The target is a phage integrase-like catalytic core domain-containing protein from Oxalobacteraceae.

Target sequence: MKFARLIMALLMVCTATMASAGTGKPVLYGDQSLRPGDYLFNAASKVYILEMKLDGSIAIVRNNKYGRKEIWNPGVFGQELLFQYDGNLVLSDAGRQHAIWTINKGIFPNTRGTLDITSKGALVAADVNRNVLWKTDDDPEWQPEGPTCPSGQSQLYPICVGGMNLVIPACDIQDAAKYAHQQGGNYGACH

Starting binder: DDDDEDEELQKLLEILKEIFKILDKANEKVYKLREDVSEKILEAIREGDREKLKELEEIAEILYEIDDILDQMKETVLAAINKVAMELNQ

Predicted starting complex, target first:
């Protein structure tokens, strides 16, 4: 029995599937777009992305060790999110027949600008001189996160969540306890 | 017989923990590379160097994908660690 479970554990490690994602980019220039499945990422931080989901919605997503959360979603659906040469950002149907949502009302001259997502979770449209044309708010829950741990190494700690004994990576006992508490549990073995 | 399996499971558990540490160190190195590339991207934007920026974009995409793969591998290994640890507690 235990030997068969060992084989199953090894098979689970070998059968981990990597999600097939669309194209990720660190920045969009004029006349570049995202389609369903595509995303913008920050080159220095993997915490925030602008995601165009398969259903055609757009959202800024925070992914950190505490989980996934949408921090911005304008509640619109489309087939292409285009950053135009004039600095406008437009969500449209397929073939760009109809603008469903846009950030601008015709104030942006030709800017040859950029669209990017910051390490604080803001989506920023800027002109060629880096003047901000439009942006979302920074994540109000943003916290600086460096490498995994100050020492450069994490360790594995016991926690109890939902009556289950788990082992999780953390930098120290205080970090592990904070994580366990946020999951509705406690540090250490279950009782 | 069960004692022999417990010894084998304990050895496997230690190997899995070592693999996790290796992946964590690789993750740290990739993070530092991503910081370096991010700084260069900002410089290329400021300088208006479109060709350099295109090369840096490709590197950033690759590093992002590697970082994601390392994260998935760490999660898989952690799941295996928890499964083996549960078997040892029975």
């Amino acid at each position: 029995m235990k030997f068969a479970r060992l084989i199953m554990a090894l098979l689970m490690v070998c059968t981990a599937t990597m999600a097939s994602a669309g194209t990720g980019k660190p920045v969009l220039y004029g006349d570049q777009s995202l389609r369903p499945g595509d995303y913008l990422f920050n080159a220095a931080s993997k915490v925030y992305i602008l995601e165009m989901k398969l259903d055609g919605s757009i959202a800024i997503v925070r992914n950190n060790k505490y989980g996934r959360k949408e921090i911005w979603n304008p509640g619109v659906f489309g087939q292409e999110l285009l950053f135009q040469y004039d600095g406008n950002l437009v969500l449209s149907d397929a073939g760009r027949q109809h603008a469903i949502w846009t950030i601008n009302k015709g104030i942006f001259p030709n800017t040859r600008g950029t669209l990017d997502i910051t390490s604080k979770g803001a989506l920023v449209a800027a002109d060629v001189n880096r003047n901000v044309l439009w942006k979302t708010d920074d994540d109000p829950e943003w916290q600086p996160e460096g490498p995994t741990c100050p020492s450069g190494q994490s360790q594995l700690y016991p926690i109890c969540v939902g009556g289950m004994n788990l082992v999780i990576p953390a930098c120290d006992i205080q970090d592990a306890a904070k994580y366990a508490h946020q999951q509705g549990g406690n540090y250490g073995a279950c009782h | 017989d069960d004692d022999d399996e417990d010894e084998e499971l304990q050895k496997l558990l230690e190997i899995l923990k070592e693999i996790f540490k290796i992946l964590d160190k690789a993750n740290e190195k990739v993070y530092k590379l991503r910081e370096d590339v991010s700084e260069k991207i900002l410089e290329a934007i400021r300088e208006g160097d479109r060709e350099k920026l295109k090369e840096l974009e490709e590197i950033a995409e690759i590093l992002y994908e590697i970082d994601d793969i390392l994260d998935q591998m760490k999660e898989t290994v952690l799941a295996a660690i928890n499964k083996v640890a549960m078997e040892l507690n029975q």

Every statement about binding here comes from scoring a predicted interface; structures and outcomes alike are computed, not measured.

## Variant 1

We begin with L53P and K83E in binder helix 2. The starting design has no dependable placement, so neither old residue has assignable contacts. The variant scores about level with this parent, which stays. Glu83 rests on target Ala9 and Pro53 grazes target Tyr29, apparently too little to matter.

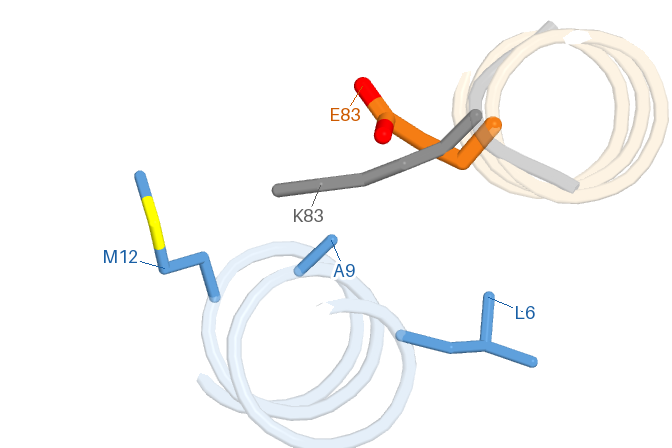
K83E near target Leu6, Ala9 and Met12, with the old side chain gray, the new one orange and target residues blue. Each close-up shows one of several predicted models, with close polar atoms joined by dashes; the text counts only contacts that most of the models share.

## Variant 2

R34V in helix 1 and E57K in helix 2 replace two charged residues whose partners are likewise unknown. Predicted affinity falls. The binder's position remains uncertain, so contacts cannot explain why.

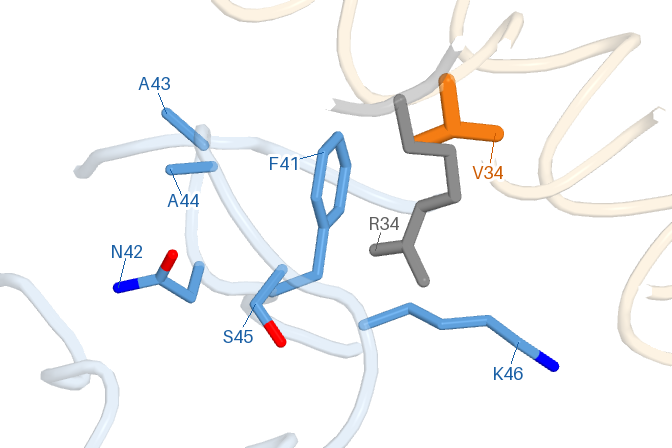
R34V beside target residues Phe41 through Lys46.

## Variant 3

D24N and K25L neutralize neighbors on helix 1, again with no known partners. This variant scores below the parent. It too lacks a reliable pose, leaving the cause open.

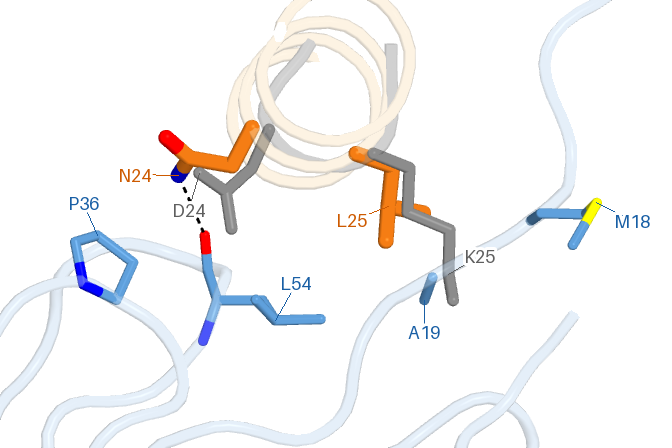
D24N and K25L, with the old binder overlaid on the new pose, near target Met18, Ala19, Pro36 and Leu54.

## Variant 4

E5D, D67Q and Q90H alter helix 1, helix 2 and the tail of the still unplaced parent. Predicted affinity hardly moves, and the swaps are dropped. Asp5 only brushes target Met1 and Lys2, while the other two find no lasting partner.

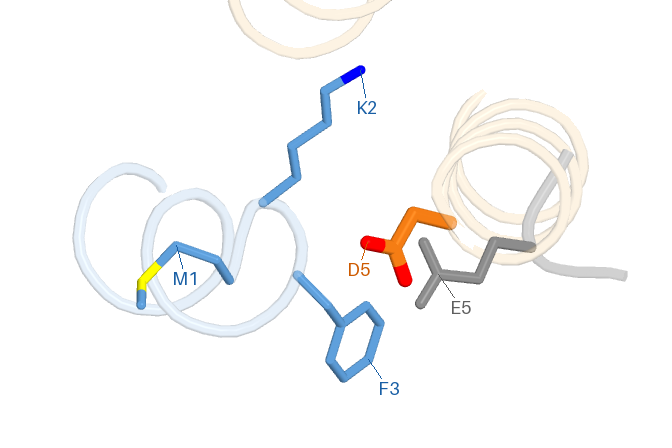
E5D beside target Met1, Lys2 and Phe3.

## Variant 5

E28F and L42K change two helix 1 residues with no established contacts. Predicted affinity rises sharply, and this becomes the parent. The binder now has a defined pose, with Phe28 against target Pro147 and Gly152, and Lys42 in a salt bridge with target Asp116. Proline and glycine offer a surface that suits a flat ring better than a carboxylate, while aspartate suits lysine better than leucine. Either swap, or both, could account for the gain.

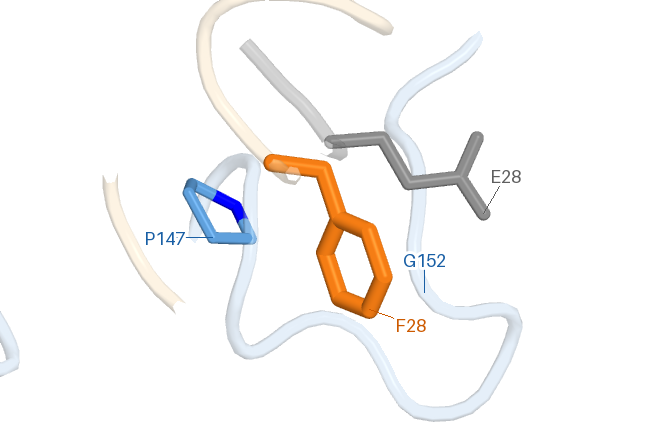
E28F with target Pro147 and Gly152.

## Variant 6

F28L, I41V and R46I all lie on helix 1. In the parent, Phe28 covers target Pro147 and Gly152, Ile41 grazes target Val27, and Arg46 leans on target Val128 near the like-charged Arg130. The result scores far below the parent. Leu28 meets target Thr148 instead, Val41 and Ile46 hold nothing, and binder Glu87 loses its salt bridge to target Arg5. The lost contacts probably outweigh any relief of repulsion.

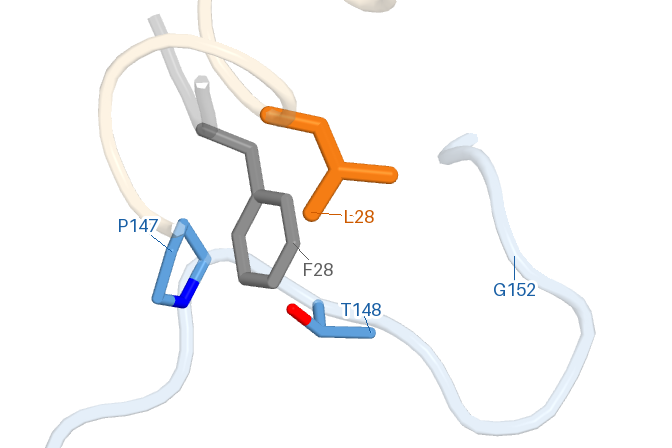
F28L with target Pro147, Thr148 and Gly152.

## Variant 7

Next come L9I and Y64T. Leu9 on helix 1 touches target Lys2, Phe3 and Leu6; Tyr64 on helix 2 touches target Tyr39, Phe41 and Lys46. Predicted affinity drops. The binder sits differently, with Ile9 disengaged and Thr64 on target Pro144. Both replacements are β-branched and may fit these helical positions less well.

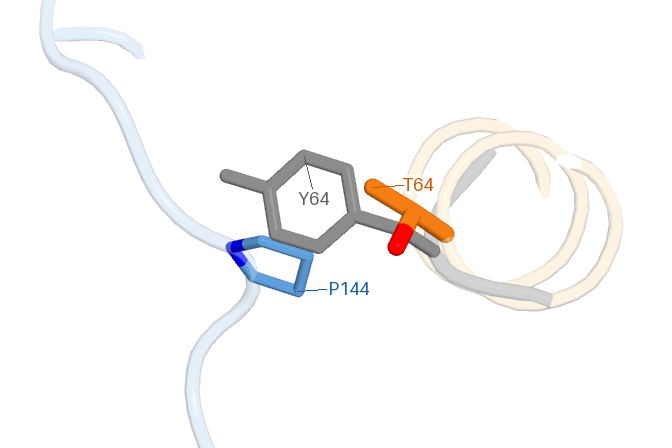
Y64T near target Pro144, with the old binder overlaid on the new pose.

## Variant 8

F28W, K42L and E87L replace the ring on target Pro147 and Gly152, the lysine paired with target Asp116, and a helix 2 glutamate holding target Lys2 and Arg5. There is a large fall in predicted affinity. Trp28 trades target Pro147 for Thr148, Leu42 skims target Arg130, and Leu87 lies on target Arg5 and Leu6. Losing two salt bridges is a plausible cause, though the bulkier ring may contribute.

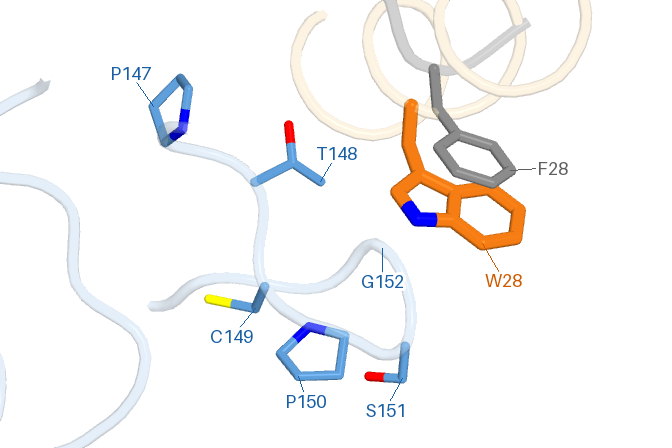
F28W along the target loop from Pro147 to Gly152.

## Variant 9

E5I removes a glutamate hydrogen-bonded to the backbone of target Met1, and D71E lengthens an aspartate resting on target Lys46. The pair scores below the parent. Ile5 has no stable partner, Glu71 scarcely reaches that lysine, and other contacts with target Lys2 and Leu6 disappear, suggesting a looser hold on the target's N-terminus.

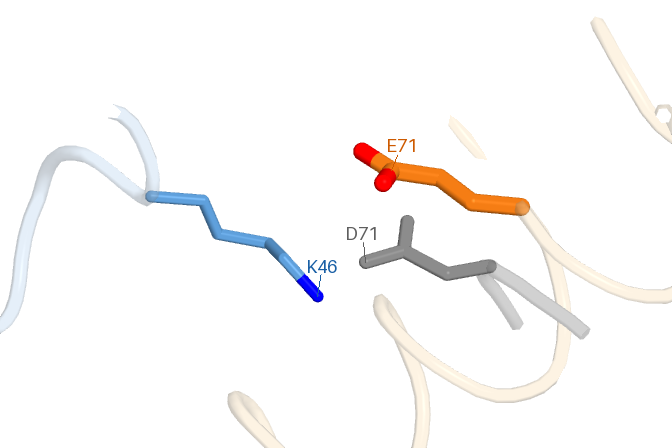
D71E beside target Lys46.

## Variant 10

E5D shortens the same glutamate at target Met1, while A60Q enlarges a helix 2 alanine sitting on target Pro26. Predicted affinity declines. The pose changes, and neither new residue keeps a contact. Aspartate may be too short, or glutamine too large, for the parent's arrangement.

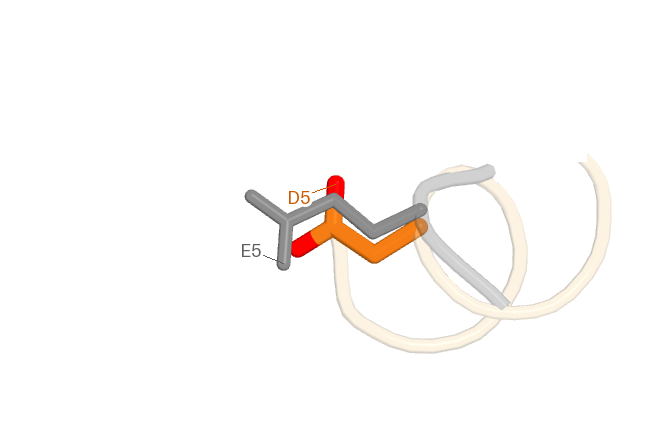
E5D, with the old binder overlaid on the new pose and no target residue near enough to draw.

## Variant 11

A26I, F28S and Y31D cluster on helix 1. Ala26 has no regular partner, Phe28 meets target Pro147 and Gly152, and Tyr31 spans target Ala44, Pro147 and Thr148. Predicted affinity is essentially unchanged, so the parent stays. Ser28 just reaches target Gly152, and Ile26 and Asp31 are unengaged. New contacts from binder Glu57 to target Val27 and binder Glu61 to target Gly24 may compensate for the missing rings.

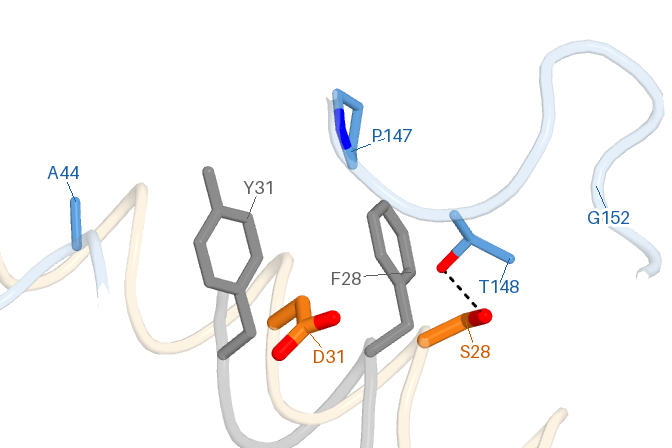
Y31D and F28S with target Ala44, Pro147, Thr148 and Gly152.

## Variant 12

D3E, D6N and A85V sit near the binder's two ends. Of the old residues, only Asp6 has a steady partner, forming a salt bridge with target Lys2. The variant scores above the parent and replaces it. Glu3 stays free and Asn6 gives up the bridge, but Val85 and binder Asn89 now lie against target Asn165. Binder Asp24 and Ile45 also pick up target Gln153 and Val27, respectively. Valine's extra bulk against the target strand is an appealing explanation, though it is not tested alone.

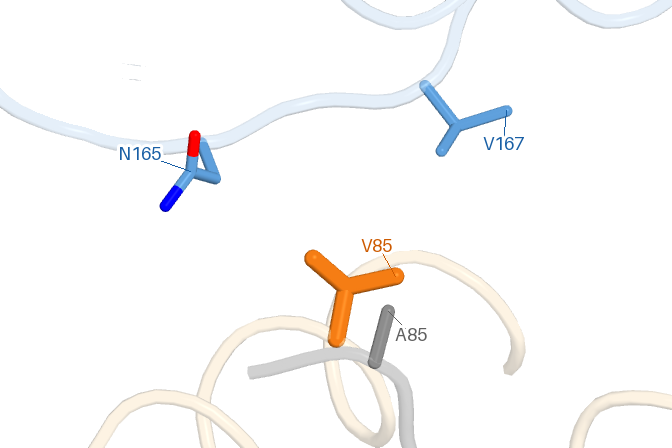
A85V with target Asn165 and Val167.

## Variant 13

L9V shortens a leucine on target Lys2, and Y31M replaces the ring spanning target Ala44, Ser45, Pro147 and Thr148. Against the new parent, predicted affinity falls. Val9 moves to target Leu6, Met31 retains only target Thr148, and binder Phe28 leaves target Pro147. A flexible methionine seems unable to bridge the two target loops as tyrosine does.

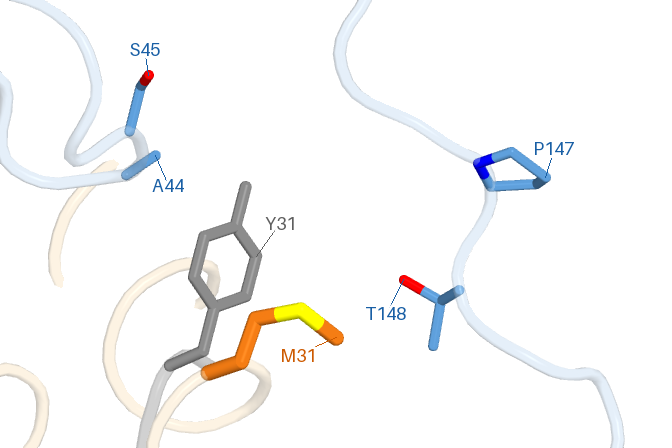
Y31M with target Ala44, Ser45, Pro147 and Thr148.

## Variant 14

Here the swaps are K21L, R34M and A79I. The backbone of Lys21 hydrogen-bonds to target Gln153; Arg34 lies on target Ala43 and Ala44, bonding to the former's backbone; Ala79 is free. The combination scores below the parent. Leu21 keeps the backbone bond, Met34 only rests on target Ala43, and Ile79 reaches target Val13. Binder Phe28 and Tyr31 lose some of their usual partners, which may explain the decline.

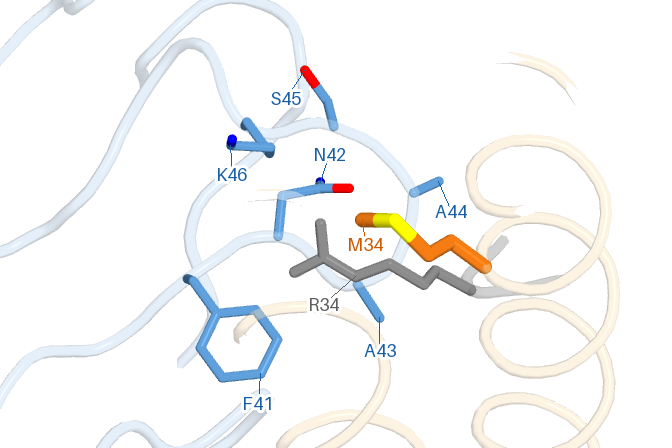
R34M beside target residues Phe41 through Lys46.

## Variant 15

R34M returns with F20W, changing the arginine at target Ala43 and Ala44 and a helix 1 ring on target Leu156 and Pro169. The variant roughly ties with the parent, which is retained. Met34 again lacks the hydrogen bond, while Trp20 keeps both partners and adds target Ser154. Either the arginine matters little, or the larger ring offsets its loss.

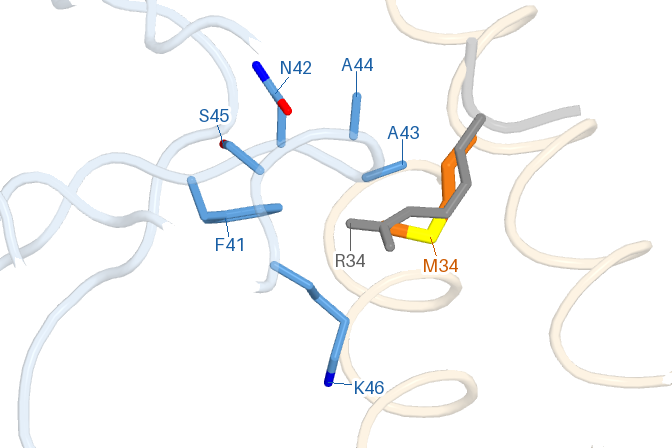
R34M with target Ala43, Ala44 and their neighbors.

## Variant 16

Y31A and R46G cut back two large side chains. Tyr31 bridges the target loops at Ala44 and Pro147, and Arg46 touches target Val128 while its backbone bonds to target Arg112. Predicted affinity goes down. Neither small residue holds a contact, and binder Glu39 loses its salt bridge to target Arg130. Lost packing is the likely cost, and glycine may also loosen the helix.

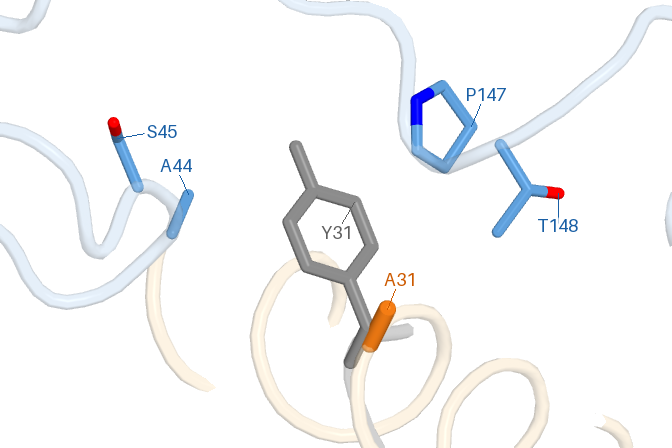
Y31A with target Ala44, Ser45, Pro147 and Thr148.

## Variant 17

Y31W, Y64K and A80R replace that bridging tyrosine, another on target Phe41 and Lys46, and an alanine on target Leu10. This scores far below the parent. The pose shifts: Trp31 lies on target Gly146 and Pro147, Lys64 keeps only target Phe41, and Arg80 grazes target Ala9. Positive charge probably suits neither the surroundings of target Lys46 nor the hydrophobic stretch of target helix, though the three effects cannot be separated.

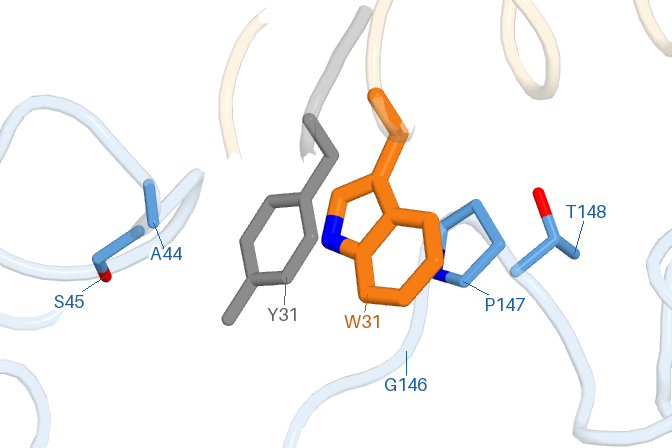
Y31W with target Ala44, Ser45 and Gly146 through Thr148.

## Variant 18

K25L and F28L put leucines where Lys25 touches target Gln153 and Phe28 covers target Pro147 and Gly152. Predicted affinity falls steeply. Leu25 keeps its partner, but Leu28 disengages and binder Tyr31 slips off target Ala44 and Ser45. Both variants containing F28L fare very poorly, casting suspicion on it. Still, serine is tolerated there in variant 11, so ring loss alone is not a full explanation.

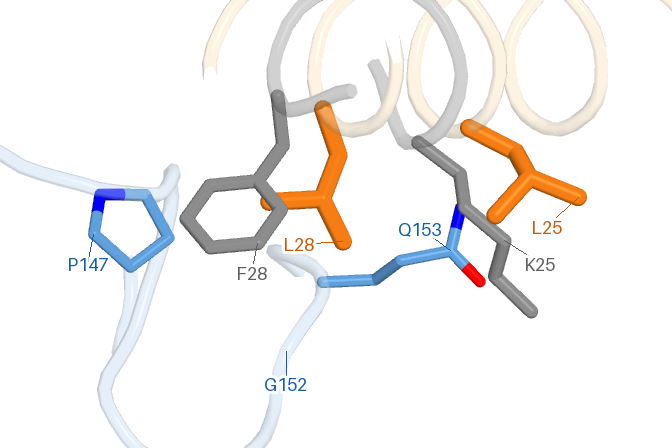
F28L and K25L with target Pro147, Gly152 and Gln153.

## What the target wants

The best design is variant 12, which carries E28F and L42K together with D3E, D6N and A85V. It scores far above the start and has a confidently predicted interface.

Final binder: DDEDENEELQKLLEILKEIFKILDKANFKVYKLREDVSEKIKEAIREGDREKLKELEEIAEILYEIDDILDQMKETVLAAINKVVMELNQ

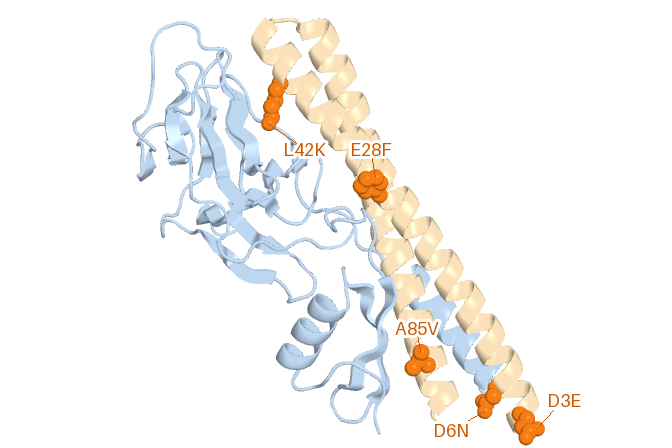
The final complex, target pale blue and binder pale orange, with side chains changed from the start as orange spheres.

The predictions favor aromatic side chains along binder helix 1: Phe20 on target Leu156 and Pro169, Phe28 on target Pro147 and Gly152, and Tyr31 between the target's Ala44 and Pro147 loops. Complementary charges follow, with binder Glu39 facing target Arg130 and binder Lys42 facing target Asp116.

On helix 2, the favored design surrounds target Lys46 with Tyr64 and the acidic Asp67, Asp68 and Asp71. Compact hydrophobic residues complete the interface: binder Ala80 and Val84 on target Leu10 and Leu6, and binder Ile81 and Val85 on target Val167 and Asn165.

In the binder, the predictions argue against leucine or tryptophan at 28, removing the charge at 42, trimming Arg46 or Tyr64, and positive charge at 64 or 80. Tyr31 is best kept, although one variant loses both it and Phe28 without clear cost. Because every variant combines swaps, these preferences are inferences from the pattern.